# Side-chain changes in a minibinder designed against TagH

The target was the bacterial teichoic acids export ATP-binding protein TagH.

Target sequence: MSEPPVQVTNVSLAYRLARNRAGTFKEFAIQMLRRQVTYEKLWAVQNASFEVHRGEVFALIGPNGAGKTTLMKVVARVLPPTDGRVIVRGSLAPMISLGAGFNPELTGYENIVLYGTLLGRDPQDMRESAARISEWGGLNGFMDVPVRSYSSGMLARLGFSIASDIDPDVLVVDEVLAVGDEEFQHKSFDRMQAMMSAGTAVLLVTHQLDKVLDMADRVLWLDKGRVKMIGEPEEVVGLYRESVR

Starting binder sequence: MEDKKLIEKKINKYGNALEIYKNEDGEFTAWIILKEKDGSIDEKSKTDKDRVKAIKKAAKAFKKYEDGELEELLE

In silico complex, binder last:
Amino acid sequence: MSEPPVQVTNVSLAYRLARNRAGTFKEFAIQMLRRQVTYEKLWAVQNASFEVHRGEVFALIGPNGAGKTTLMKVVARVLPPTDGRVIVRGSLAPMISLGAGFNPELTGYENIVLYGTLLGRDPQDMRESAARISEWGGLNGFMDVPVRSYSSGMLARLGFSIASDIDPDVLVVDEVLAVGDEEFQHKSFDRMQAMMSAGTAVLLVTHQLDKVLDMADRVLWLDKGRVKMIGEPEEVVGLYRESVR
Amino acid sequence: MEDKKLIEKKINKYGNALEIYKNEDGEFTAWIILKEKDGSIDEKSKTDKDRVKAIKKAAKAFKKYEDGELEELLE
């Protein structure tokens, strides 16, 4: 395995937060006029490095606020890191930010090609797949309509249908994802399970440690934005549980 | 929440992209995104107070930078 589907190298991401928060808009405005607002750098992720291999389920664990969601969003190309390098080889199914790449002025058909291309698919393949994607998403009859006219449920269904059209090389999933109405949620959950079983490289974020022990091949423990350890699920989860006693 | 604002986005004839963000402190983050024919994405970000330095730091590690394929993005 010389080229892992996911390679993350020294990724850091900082947010800026106002350090001396004003309690009202008036107080904030006064601080701005007097240049008294100061900002504190908050490192959500610091120098994270890891790889996800083909057919591997790689799970992120850690306390709330440890940087799991931020790191997942960086790999899914939702957020630029402050510094670092990310390589995703092949197609990506980012089950955490469906539809973020749509152009609202383009039709459903045009957005299938646009978004599929952003996810690493060939534009011609997307054109040929459009009818299948439309039918699977329950969007027949809307493909000539600009997506600014779609309901939020239609946008979610379109995004998931594009991202899950074929088995991806890389799947990024947050266990709590809910897409569309109840009927579509069952269908989309089954599709996600199929992709995970197909030998896809999987980056999984979940708070359910029993699922990590059942599903993951390797586990990365994030603590305060830093990689504390990477290893076998039983060892890492065991040490993590002892750390939170 | 997010404090970075996108201030520039360019795509060259090779399909490679540069996005430049600026935060509240005036630092620039250069996000260079290389798209390969097989759909693979190789991306690098660097942050610096100087826009040109952020871009050059982000670009230097790529073979395409050595081949001149990033030139239109780096102007």

None of these binders was made or assayed, and all structures and effects on binding are predictions.

## 1. D38E

D38E was predicted to bind more weakly than the parent, the best design so far and at this point the starting sequence. Binder Asp38 lay in a loop with no persistent target contact, yet the longer glutamate left the binding mode uncertain. The contacts did not explain this, and the parent was kept.

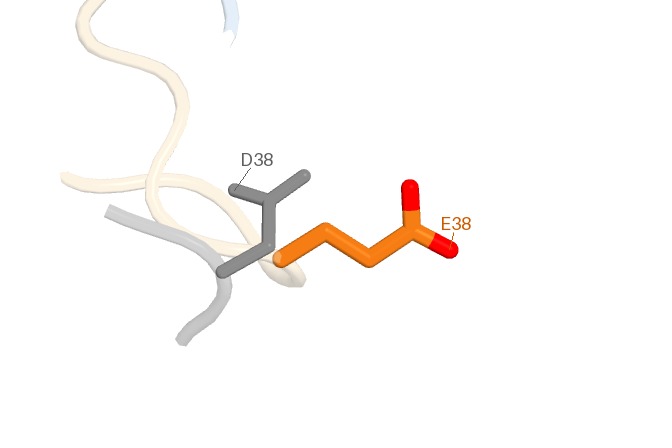
D38E, with no target residue near enough to draw; close-ups show the old side chain in gray, the new one in orange and target residues in blue. In every panel, a dashed line is a polar contact in that particular model; the text follows the consensus of the predictions, so the two can differ.

## 2. M1L + D42E

The calculation disfavored M1L + D42E. Binder Met1 had only grazed target Tyr15 and Leu17, whereas Asp42, in the binder's fourth strand, formed a salt bridge with target Arg85 and lay against Ile87. The mutant could not be placed reliably. Glutamate retains the charge but may have carried it too far for that pairing, although the two changes could not be separated.

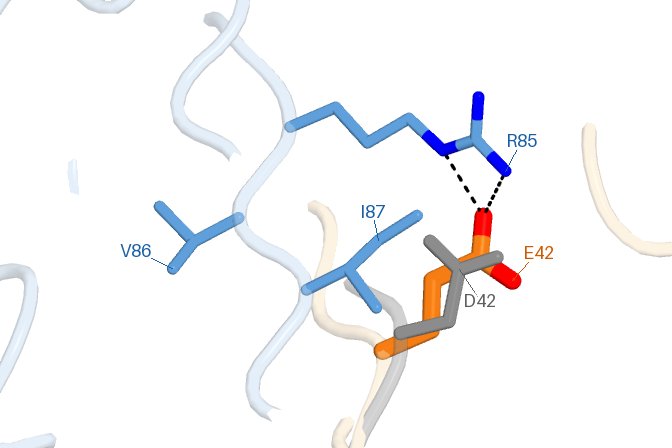
D42E beside target Arg85, Val86 and Ile87.

## 3. E2K

With E2K, the modelled interaction got weaker. Binder Glu2, in the N-terminal loop, had made only marginal contact with target Tyr15, and the lysine mutant had no well-defined position on the target. A positive charge may be unwelcome near target Arg16, but the contacts offered no direct explanation.

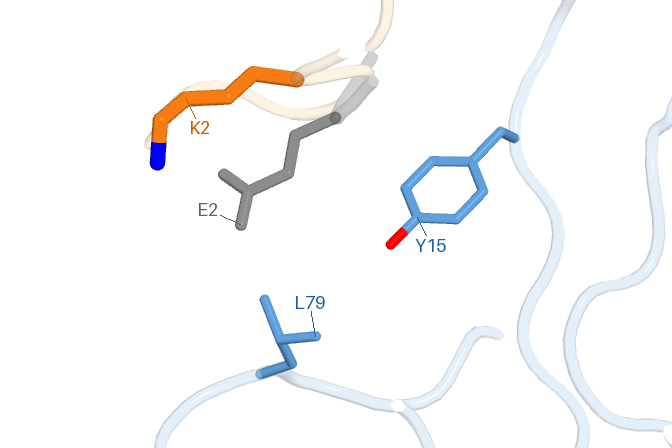
E2K with target Tyr15 and Leu79.

## 4. T47I

T47I was predicted to destabilize the complex. Binder Thr47, in the fourth strand, had rested against target Thr82 and hydrogen-bonded to it and Asp83, partly through its own backbone. No dependable arrangement emerged for the mutant. Isoleucine is also β-branched but is larger and lacks the hydroxyl, which suggested that this target loop suits a small polar partner.

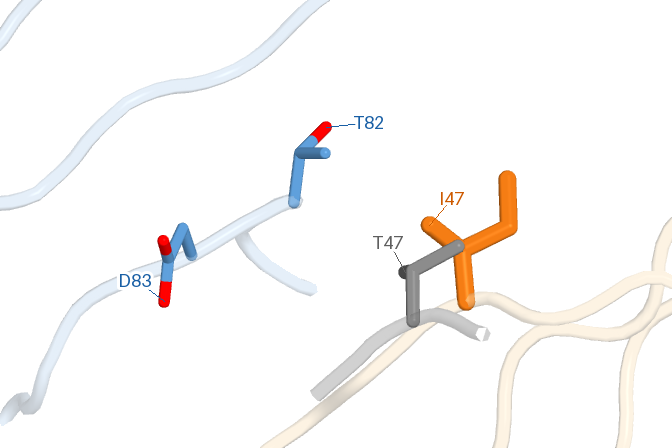
T47I next to target Thr82 and Asp83.

## 5. S45N

S45N gave a predicted loss. Binder Ser45, in the same strand, had paired its backbone with target Gly84 while sitting against Pro81 and hydrogen-bonding to that residue's backbone. The mutant's placement was uncertain. Asparagine can also donate hydrogen bonds, but its amide may be too bulky where the two main chains run so close.

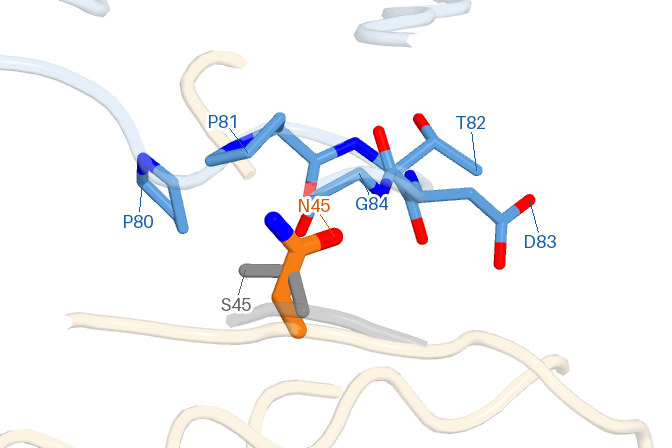
S45N, overlaid on the parent's pose, with the target segment from Pro80 to Gly84.

## 6. D3M + D25E

The D3M + D25E mutant was predicted to bind more weakly. Both binder aspartates lay in loops and touched target Arg16: Asp25 formed a salt bridge with it, and Asp3 hydrogen-bonded to its backbone while also contacting Tyr15. The mutant did not settle into a reliable orientation. Losing one carboxylate and lengthening the other may have disturbed the contacts around the arginine, but neither change was tried alone.

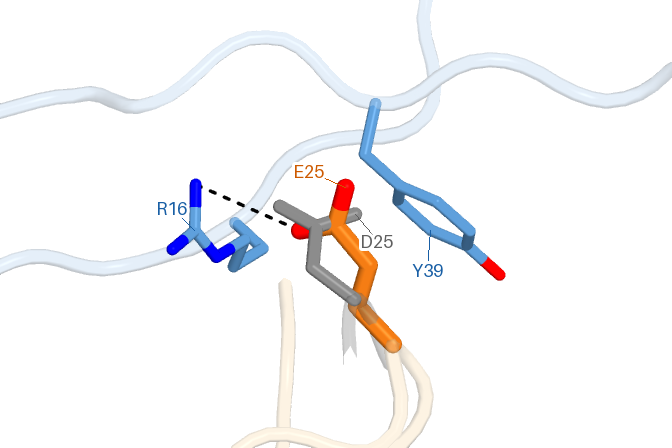
D25E near target Arg16 and Tyr39.

## 7. W31Y

W31Y weakened the modelled interaction. From the binder's third strand, Trp31 had lain against target Arg77 and Pro80; with tyrosine, the geometry of the complex was unresolved. A broad indole ring is a good partner for arginine and proline, and the smaller phenol probably covered this patch less well.

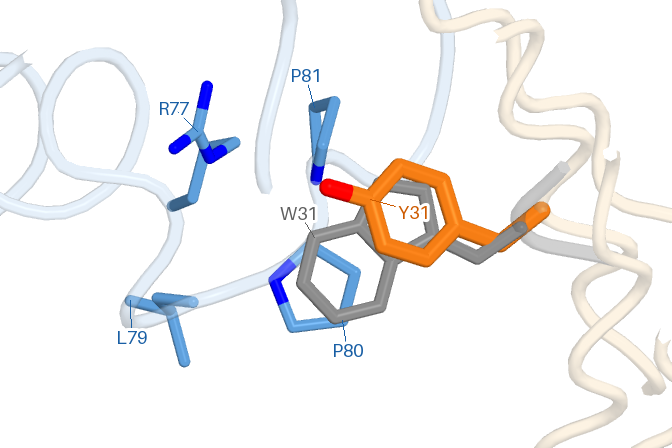
W31Y facing target Arg77, Leu79, Pro80 and Pro81.

## 8. D42S

A predicted loss followed D42S. Serine cannot reproduce the salt bridge from binder Asp42 to target Arg85 and offers less surface to Ile87, and the mutant had no trustworthy binding mode. Together with mutant 2, this suggested that both the charge and the length of aspartate mattered, although the evidence on length came from a double change.

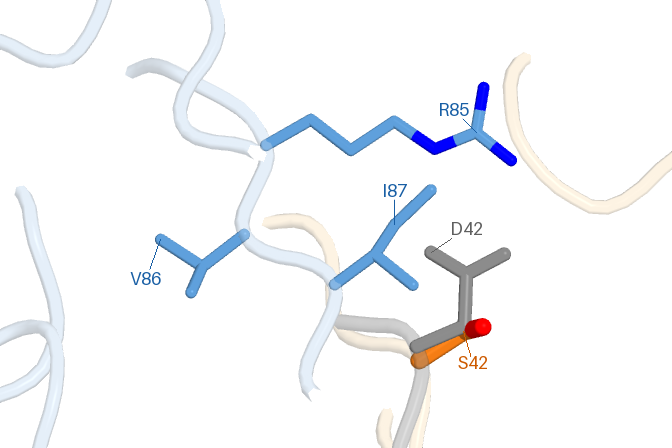
D42S, superimposed on the parent's pose, beside target Arg85, Val86 and Ile87.

## 9. S40N + F62M

S40N + F62M was disfavored by the calculation. Binder Ser40, in the fourth strand, had contacted target Arg89 and hydrogen-bonded to the backbone of Gly90, while the binder's loop residue Phe62 only brushed Arg85. Where the mutant would sit was unclear. Asparagine may have fitted the serine site poorly, or losing the aromatic ring may have unsettled the binder's own fold.

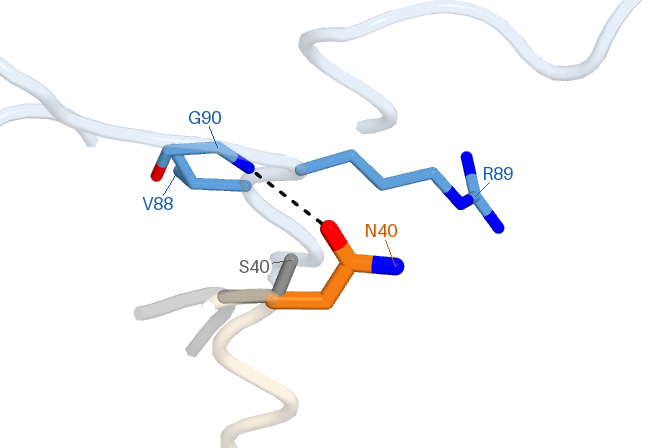
S40N with target Val88, Arg89 and Gly90.

## 10. D25W + T47K

Combining D25W + T47K was predicted to destabilize the complex, and the mutant could not be positioned with confidence. Tryptophan removed the charge that had paired binder Asp25 with target Arg16. Lysine replaced the compact binder Thr47 at target Thr82 and Asp83. Since isoleucine at position 47 had also been disfavored, losing the threonine may have been sufficient, leaving the effect of tryptophan unknown.

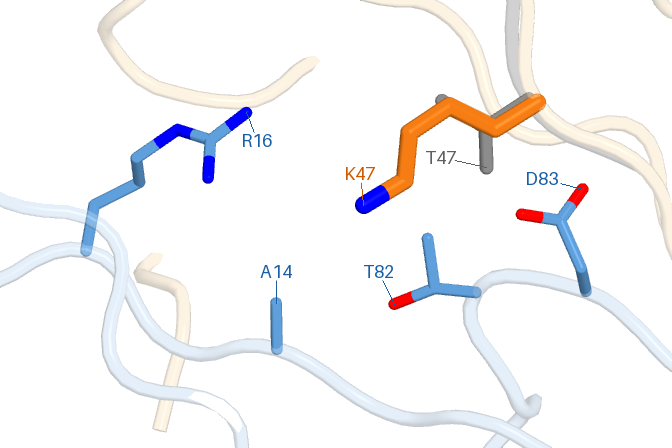
T47K, laid onto the parent's pose, with target Ala14, Arg16, Thr82 and Asp83.

## 11. E43P

The modelled interaction became weaker with E43P. Binder Glu43, in the fourth strand, had lain against target Arg77 and Val86 and formed a backbone hydrogen bond with Val86. The mutant's binding mode was undetermined. Proline has no amide hydrogen and fits poorly within a β-strand, so it probably interrupted the pairing between the chains.

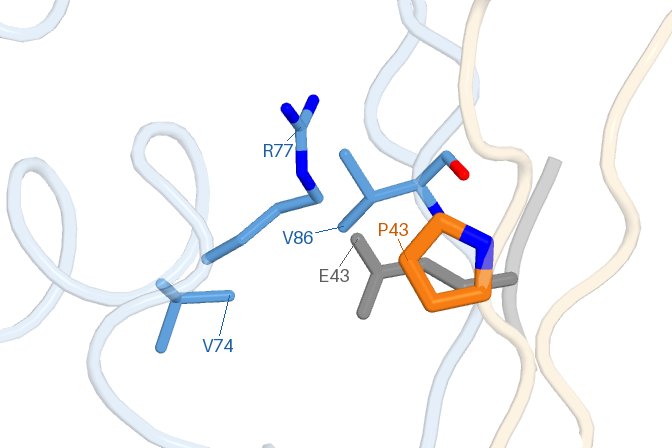
E43P, overlaid on the parent's pose, near target Val74, Arg77 and Val86.

## 12. E43S

E43S was predicted to bind much more tightly and became the parent. Binder Ser43 gave up the glutamate's packing against target Arg77 and Val86, but kept the backbone pairing with Val86 and added a hydrogen bond to that residue's main chain. Unlike proline, serine preserves the amide hydrogen, and its short hydroxyl-bearing side chain can reach a neighboring backbone. The extra bond, perhaps with relief from burying a long charged side chain, plausibly accounted for the large gain.

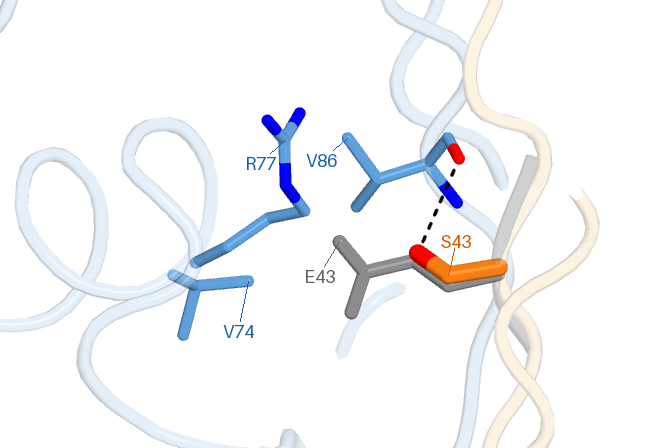
E43S near target Val74, Arg77 and Val86.

## 13. K57E + A61P

The calculation favored K57E + A61P, and both changes joined E43S in the parent. Position 57, in the binder's helix, had no lasting target contact as either lysine or glutamate. In a binder loop, Pro61 lightly touched target Arg85, which Ala61 had not steadily done. Meanwhile, binder Lys4 lost its hydrogen bonds to target Ala14 and Thr82. These contacts did not account for the predicted gain. A stiffer loop or a more negative binder facing an arginine-rich site might have helped, but neither change could be credited alone.

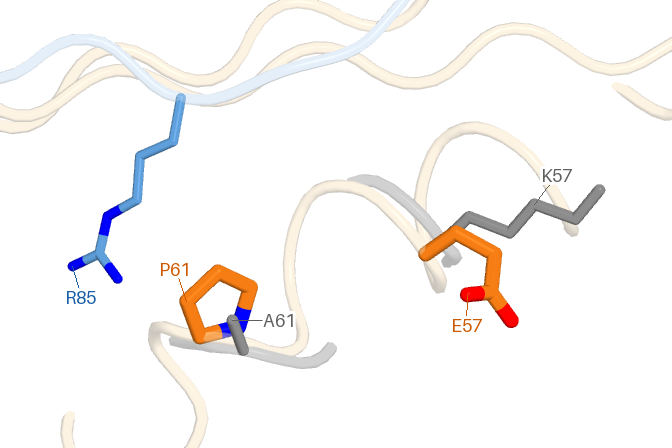
K57E + A61P with target Arg85.

## 14. E8Y + L34V

E8Y + L34V left predicted binding essentially unchanged and was not carried forward. These positions, in the binder's first and third strands, made no persistent target contact before or after. Elsewhere, binder Asp3 gained a salt bridge with target Arg16 and Pro61 packed more fully against Arg85, without a net benefit.

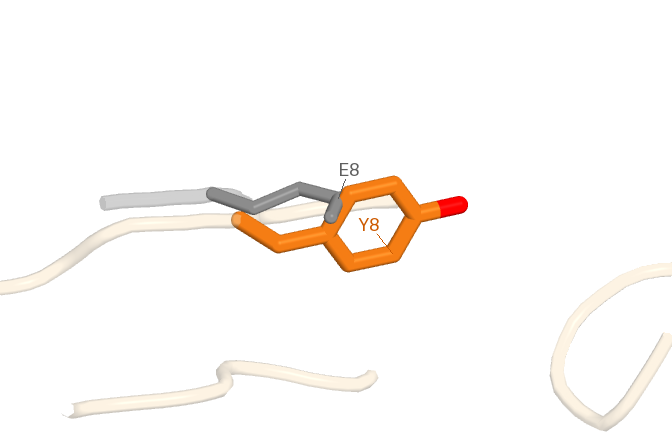
E8Y, with no target residue close enough to be drawn.

## 15. M1I

M1I was neutral in the calculation, and the parent was retained. Binder Met1 had only skimmed target Tyr15, and isoleucine made no regular contact. The terminal side chain appeared to contribute little, which also pointed tentatively to D42E as the cause of the predicted loss in mutant 2.

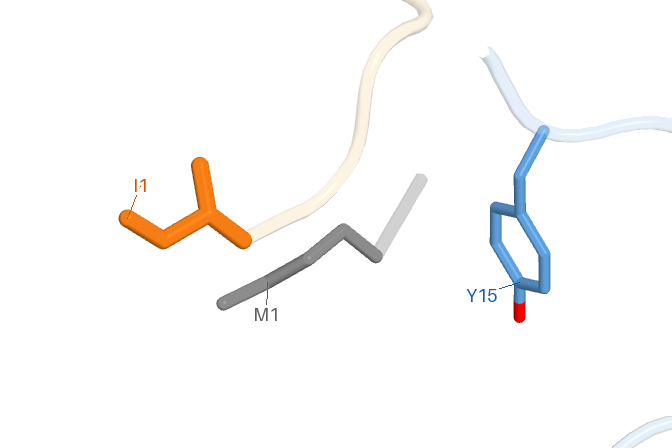
M1I and target Tyr15.

## 16. D25S

With D25S, the modelled interaction stayed about the same, so the change was not kept. Binder Ser25 still lay against target Arg16, with a hydrogen bond replacing the aspartate's salt bridge, while binder Asp3 no longer packed against that arginine. A small polar residue apparently sufficed in this parent. The larger glutamate and tryptophan had been tried only in double mutants of the starting design, so a size limit remained unproven.

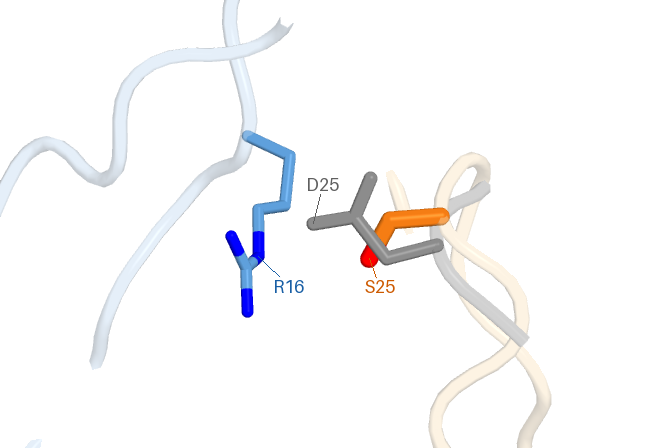
D25S beside target Arg16.

## Final design and what the predictions favored

The best design was mutant 13, carrying E43S + K57E + A61P. It was predicted to bind much more tightly than the starting design, with a confidently modelled interface.

Final binder sequence: MEDKKLIEKKINKYGNALEIYKNEDGEFTAWIILKEKDGSIDSKSKTDKDRVKAIKEAAKPFKKYEDGELEELLE

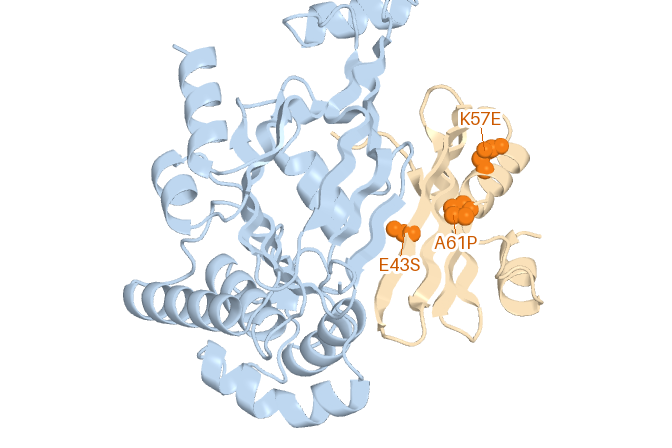
The final complex, with the target in pale blue, the binder in pale orange and side chains that differ from the start as orange spheres.

The predictions favored a binder strand running along target Thr82 to Val88, with binder Ile41, Ser43, Ser45 and Thr47 pairing backbone to backbone with target Val88, Val86, Gly84 and Thr82, respectively. Positions 43, 45 and 47 did best with small hydroxyl side chains that also hydrogen-bonded to the target's main chain, and serine at 43 was the clearest single gain.

Around this strand, the calculation favored binder Asp42 opposite target Arg85 and the broad ring of Trp31 over target Arg77, Leu79 and Pro80. Binder Asp3 and Asp25 engaged target Arg16, with serine an adequate substitute at 25. Glu57 and Pro61 were supported only as a pair.

The changes to avoid, on these predictions, were proline within the pairing strand, bulkier residues at 45 or 47, loss of the charge at 42 and a smaller ring at 31. All were evaluated in the starting design, whose pose became uncertain even after a change with no target contact, so some of that sensitivity may have reflected a fragile starting complex.